# Antibody edits at the surface of a bacterial zinc-finger domain-containing protein

The target was a bacterial zinc-finger domain-containing protein, or possibly one domain of it. Its site was largely helical and combined nonpolar side chains with several acidic ones.

Target sequence: MQIPIDKLKTMVRGVARTQEKEYSCDDVYQLLDEFTEAVAQGKDVAKLMPLVQQHLEMCPDCREEFEALLRVVRAAQPGA

Starting antibody Fv: VH: QVQLVQSGAEVKKPGASVKVSCKAFGYSFNYQAMHWVRQAPGQGLEWVGWIFPYNGDTRYAQKFQGRVTMTRDTSISTAYMELSRLRSDDTAVYYCARRHILSVDERDSWGQGTMVTVSS VL: DIQMTQSPSSVSASVGDRVTIACQASQYARNSHNWYQQRPGKAPQLLIYKGLPAHSGVPSRFSGSGSGTDFTLTINSLQPEDFATYYCQQEYGSSWTFGGGTKLEIK

Predicted structure:
Amino acid sequence: MQIPIDKLKTMVRGVARTQEKEYSCDDVYQLLDEFTEAVAQGKDVAKLMPLVQQHLEMCPDCREEFEALLRVVRAAQPGA
Amino acid sequence: QVQLVQSGAEVKKPGASVKVSCKAFGYSFNYQAMHWVRQAPGQGLEWVGWIFPYNGDTRYAQKFQGRVTMTRDTSISTAYMELSRLRSDDTAVYYCARRHILSVDERDSWGQGTMVTVSS
Amino acid sequence: DIQMTQSPSSVSASVGDRVTIACQASQYARNSHNWYQQRPGKAPQLLIYKGLPAHSGVPSRFSGSGSGTDFTLTINSLQPEDFATYYCQQEYGSSWTFGGGTKLEIK
């Protein structure tokens, strides 16, 4: 017999995991310009914005947006 | 230079567990994903899973869900993969690998591989 | 699950030949058209990333091509050091999917 306690345990585990929130695509979208500018400036961005870094490891769409934006940001930099 | 150094070969019996380590050098271990890939003798490459060391988040291939646990110790820049309830078809070389998503020049780094043999 | 069908499973060719290896994925992935070279007893090495040479050390005889779920690796003038097994690869999210491999044997 399946008992309600197993369902309750699953719900409690779900709540506990929300304390360490992963970023959504929308969260990353709001930060992507800042992240990309910092990468272009040579800052240690993965350390500064680890949840953005983690999302880019997981999400090909956001990674492609980042890569395209980085190319634009670097092309706009003075001199070289 | 980026380098991934894995623990030595293991011989196990069916039903046992194995824990393979992968120590990272030359990059910021916490902030890049670590992948695990295995290869049975004479066979192809098979992705096992992924860990992000900063927070320990993991993703496992469905085939290994429930039998694999990936962990890390950030104080020594070391990732671990533990596989339980071993069967003879888990005999393989297990690799750790890191792909640098922020750089176009240093894309991939792979460990030397750890042979795990499961035999009665 | 993404499945990748790689062909041929093996090929035997002479130095100087042109060799083409094909891969067909069951689903499109944005990080795809990747190829690994694996020499016997060694870890795989990324050769082609998103259809282009993965690093400056990749010899010009290696090229990737294709669109969508169909992509190829071509070696235009086969050299003795190209004896290896080749795997296509995709990323879908954090997951990696590999083709079954193509063993290239030099006559």

Numbering is sequential along each chain. All structures and binding effects described here were computed, not measured.

## Heavy-chain Y31W

Introducing heavy-chain Y31W gave a decline in predicted binding. The CDR-H1 tyrosine had rested against target A46, K47 and P50. Tryptophan could not be placed reliably, so a poor fit of its larger ring remained conjecture.

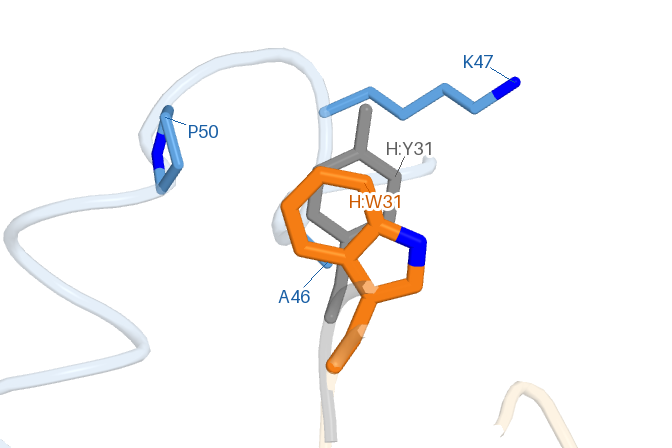
Heavy-chain Y31W, with the old side chain gray, the new one orange, and target A46, K47 and P50 blue. The close-ups each come from a single predicted structure, whose polar contacts are dashed; some don't hold up in repeat predictions, and the text doesn't count them.

## Light-chain R30K

With light-chain R30K, the antibody was predicted to bind much like the running best, and the edit was not kept. Lysine preserved the CDR-L1 salt bridges to target D61 and E64, suggesting that either positive side chain served.

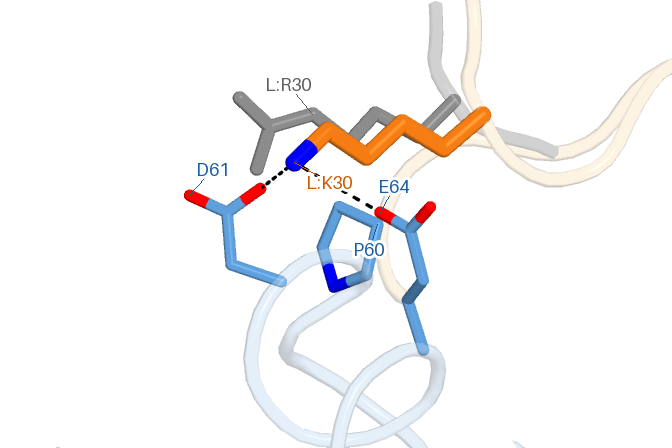
Light-chain R30K beside target P60, D61 and E64.

## Heavy-chain Y54M

According to the model, heavy-chain Y54M likely diminished binding. The CDR-H2 tyrosine had lain against target P50, whereas methionine's position was uncertain. Aromatic rings pair well with proline, and a flexible chain may have been a poor substitute.

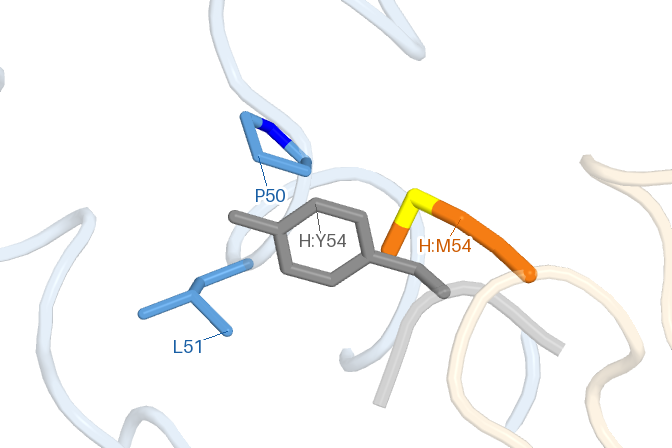
Heavy-chain Y54M beside target P50 and L51.

## Heavy-chain Q32H

Heavy-chain Q32H improved predicted binding and was carried forward. In CDR-H1, glutamine had only grazed target E57, and histidine brushed target A46, Q53 and E57. These faint contacts did not explain the gain.

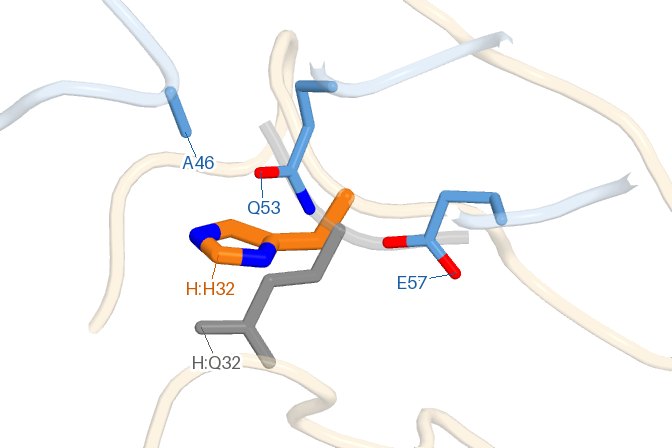
Heavy-chain Q32H with target A46, Q53 and E57.

## Heavy-chain Y31N

The heavy-chain Y31N design was predicted to bind more loosely than the running best. Asparagine retained contact with target A46 and gained a backbone hydrogen bond with target Q53, which apparently did not offset the lost packing against target K47 and P50.

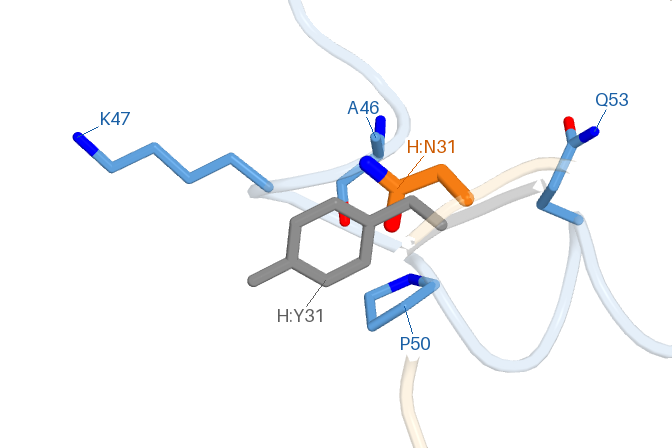
Heavy-chain Y31N with target A46, K47, P50 and Q53.

## Heavy-chain A33Y

The model indicated that heavy-chain A33Y likely diminished binding greatly. This CDR-H1 alanine had sat against target E57 and hydrogen-bonded to it through the backbone. Tyrosine had no dependable placement, possibly for lack of room.

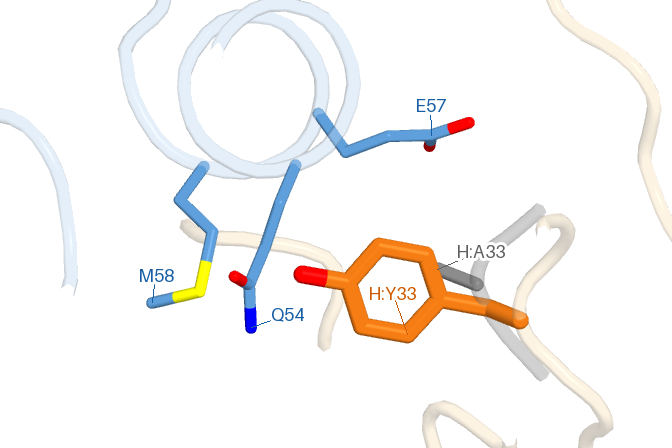
Heavy-chain A33Y near target Q54, E57 and M58.

## Heavy-chain Y54Q

Introducing heavy-chain Y54Q lowered predicted binding. Glutamine scarcely reached target P50, although light-chain S94 gained a backbone hydrogen bond with target M58. As with methionine, losing the ring against the proline was a plausible cause.

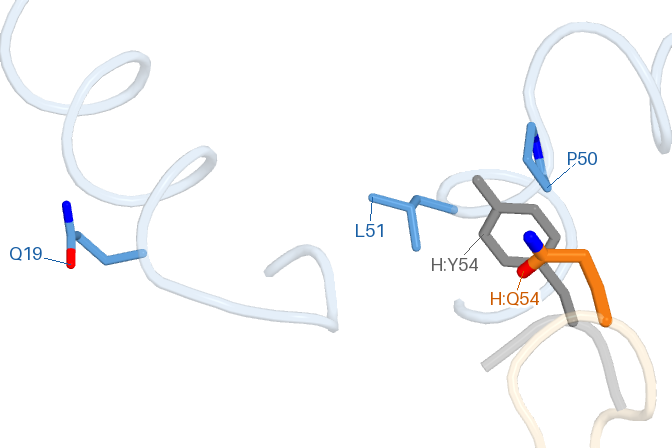
Heavy-chain Y54Q with target Q19, P50 and L51.

## Heavy-chain F52H

With heavy-chain F52H, modelled binding was looser. The CDR-H2 phenylalanine had covered target P50, Q53 and Q54; histidine kept only Q54 of these and hydrogen-bonded to target E57. Heavy-chain Y54 gained contact with target L51, but heavy-chain A33, D57 and L102 each lost interactions. The smaller, polar ring seemed to support the surrounding interface less well.

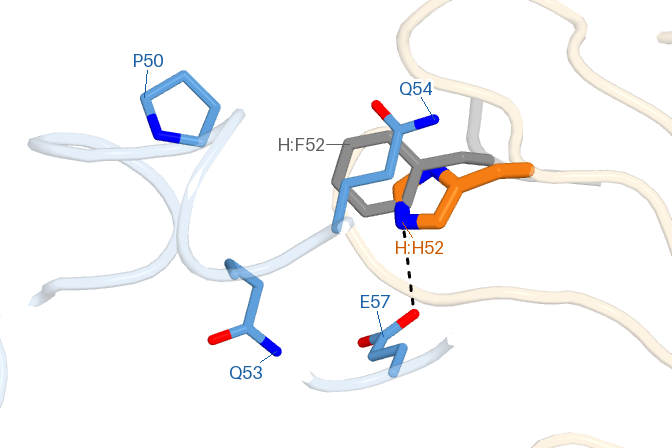
Heavy-chain F52H beside target P50, Q53, Q54 and E57.

## Heavy-chain A33K

By the model's account, heavy-chain A33K likely weakened binding severely. Alanine's contacts with target E57 gave way to a lysine of uncertain position. Its charge might have suited the glutamate, but size probably mattered more.

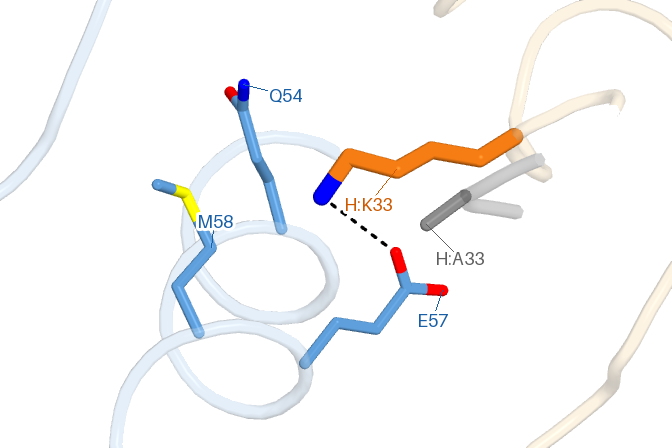
Heavy-chain A33K near target Q54, E57 and M58.

## Heavy-chain Y31D

Heavy-chain Y31D produced a large decline in predicted binding. Aspartate could not be positioned with confidence. A short, charged group is costly to remove from water and presumably could not replace the ring over target A46, K47 and P50.

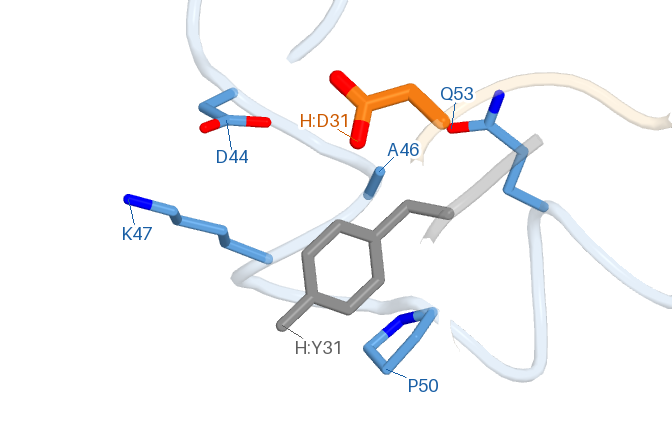
Heavy-chain Y31D with target D44, A46, K47, P50 and Q53.

## Light-chain N31D

The light-chain N31D design was expected to bind about as well as the running best and was not retained. In CDR-L1, a marginal contact with target R63 became packing and a salt bridge, while heavy-chain N55 gained a hydrogen bond to the target K21 backbone. The cost of desolvating the charges may have cancelled any benefit.

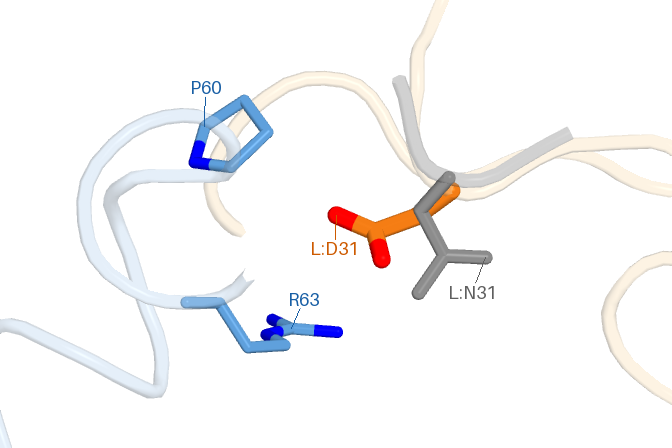
Light-chain N31D beside target P60 and R63.

## Heavy-chain N55Y

The model suggested that heavy-chain N55Y likely reduced binding. This CDR-H2 position traded a hydrogen bond to target Q54 for packing against target P50, L51 and Q54, and light-chain Y49 gained a hydrogen bond to target E67. The original polar contact may have been worth more than these additions.

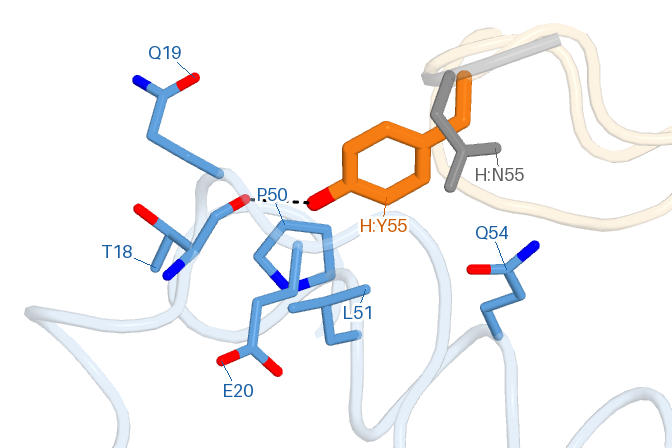
Heavy-chain N55Y with target residues including P50, L51 and Q54.

## Heavy-chain L102G

Introducing heavy-chain L102G brought a decline in computed binding. The CDR-H3 leucine had nestled against target F35, Q53 and F66, whereas glycine only skimmed the surface, and heavy-chain I101 lost contact with target L56. Reduced hydrophobic burial probably outweighed a new hydrogen bond from light-chain Y49 to target E67.

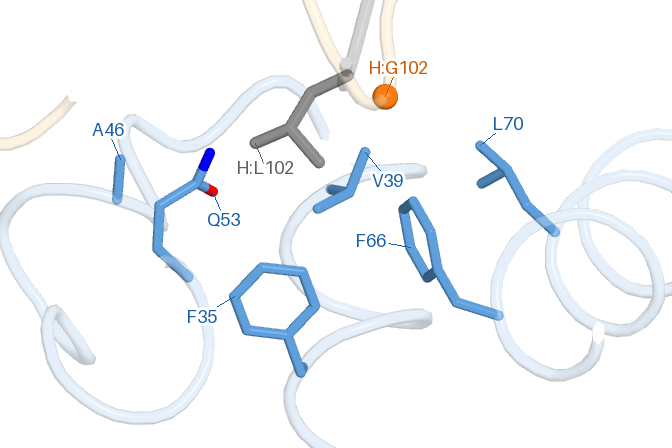
Heavy-chain L102G with target residues including F35, V39, Q53 and F66.

## Heavy-chain A33G

With heavy-chain A33G, the antibody was predicted to bind far more tightly and became the running best. Glycine kept the backbone hydrogen bond to target E57. Heavy-chain W50 and F52 now pressed against that glutamate, and heavy-chain W50 also hydrogen-bonded to it, although light-chain S94 lost its packing with target M58. Removing the methyl group apparently let the glutamate settle against the rings.

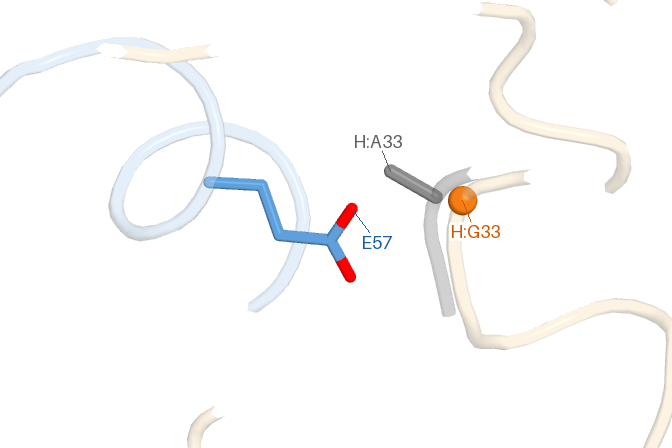
Heavy-chain A33G beside target E57.

## Heavy-chain G33M

According to the model, heavy-chain G33M likely diminished binding sharply. Methionine kept the backbone hydrogen bond and lay against target E57, but heavy-chain W50 and F52 lost their contacts with that residue. New light-chain packing with target D61 and M58 did not compensate, consistent with a need for space around the glutamate.

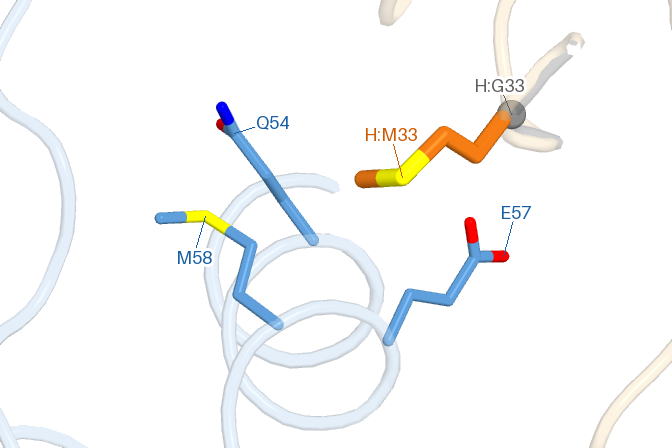
Heavy-chain G33M near target Q54, E57 and M58.

## Heavy-chain F52Y

Heavy-chain F52Y gave no clear shift in predicted binding and was not adopted. Tyrosine still covered target P50, Q53 and Q54. It added a hydrogen bond to the target P50 backbone but lost packing with target E57, a seemingly even exchange.

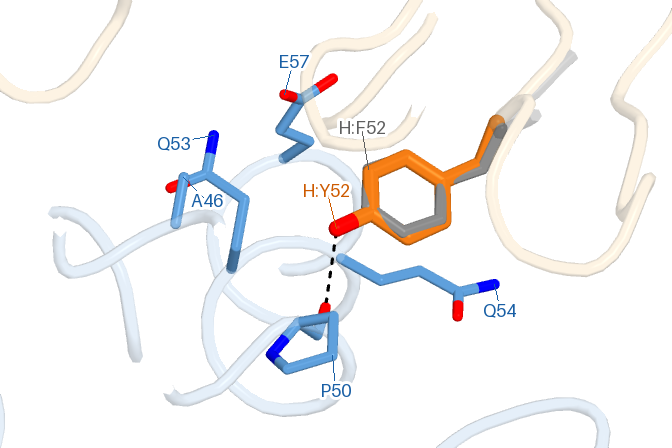
Heavy-chain F52Y with target A46, P50, Q53, Q54 and E57.

## Heavy-chain R59Q

The heavy-chain R59Q design was predicted to bind much like the running best, which stayed unchanged. The CDR-H2 arginine had formed a salt bridge with target E22 and leaned on target M58, while glutamine made no lasting contact. Those interactions appeared to contribute little overall.

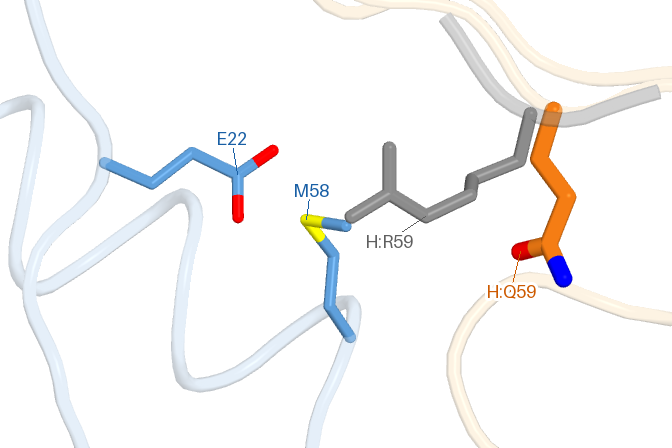
Heavy-chain R59Q with target E22 and M58.

## Heavy-chain S28I

The model indicated that heavy-chain S28I likely weakened binding. The CDR-H1 serine had lightly touched target D44, and isoleucine made similarly faint contact with target D44 and K47. The contacts offered no clear explanation.

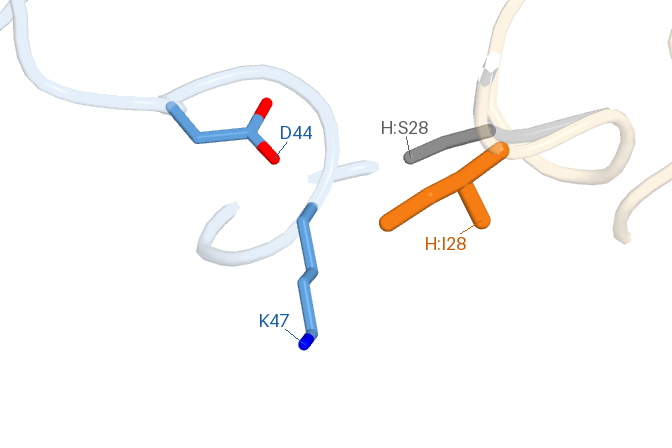
Heavy-chain S28I near target D44 and K47.

## The resulting antibody

The overall best design was heavy-chain Q32H/A33G. It was predicted to bind far better than the starting antibody, and its interface was modelled with confidence.

Final sequence: VH: QVQLVQSGAEVKKPGASVKVSCKAFGYSFNYHGMHWVRQAPGQGLEWVGWIFPYNGDTRYAQKFQGRVTMTRDTSISTAYMELSRLRSDDTAVYYCARRHILSVDERDSWGQGTMVTVSS VL: DIQMTQSPSSVSASVGDRVTIACQASQYARNSHNWYQQRPGKAPQLLIYKGLPAHSGVPSRFSGSGSGTDFTLTINSLQPEDFATYYCQQEYGSSWTFGGGTKLEIK

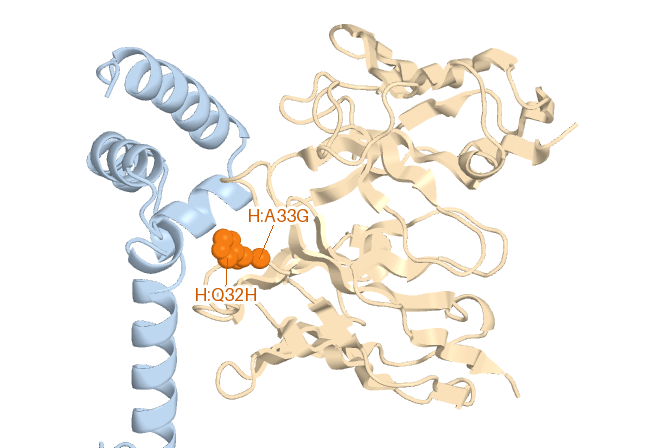
The final complex, with the target pale blue, the antibody pale orange and heavy-chain Q32H/A33G as orange spheres.

## What the predictions favored

The predictions favored room for target E57. Glycine at heavy-chain 33 offered it a backbone hydrogen bond, with heavy-chain W50 and F52 packed alongside. Histidine was preferred to glutamine at heavy-chain 32, for unclear reasons.

Around target P50, they favored aromatic rings: tyrosine at heavy-chain 31 and 54, and phenylalanine or tyrosine at heavy-chain 52. They also favored a hydrogen-bonding asparagine at heavy-chain 55 for target Q54, and a hydrophobic leucine at heavy-chain 102 for target F35 and F66.

Light-chain charges complemented the target, with arginine or lysine at position 30 facing target D61 and E64. Light-chain K50 and E91 paired with target E67 and R63, respectively, but were never varied. Adding a salt bridge at light-chain 31 or removing one at heavy-chain 59 made little predicted difference.

The choices to avoid most were bulky side chains at heavy-chain 33 and aspartate at heavy-chain 31. The predictions also disfavored isoleucine at heavy-chain 28, tryptophan at heavy-chain 31, tyrosine at heavy-chain 55, and smaller or flexible replacements for the rings around target P50 and the leucine against target F35 and F66.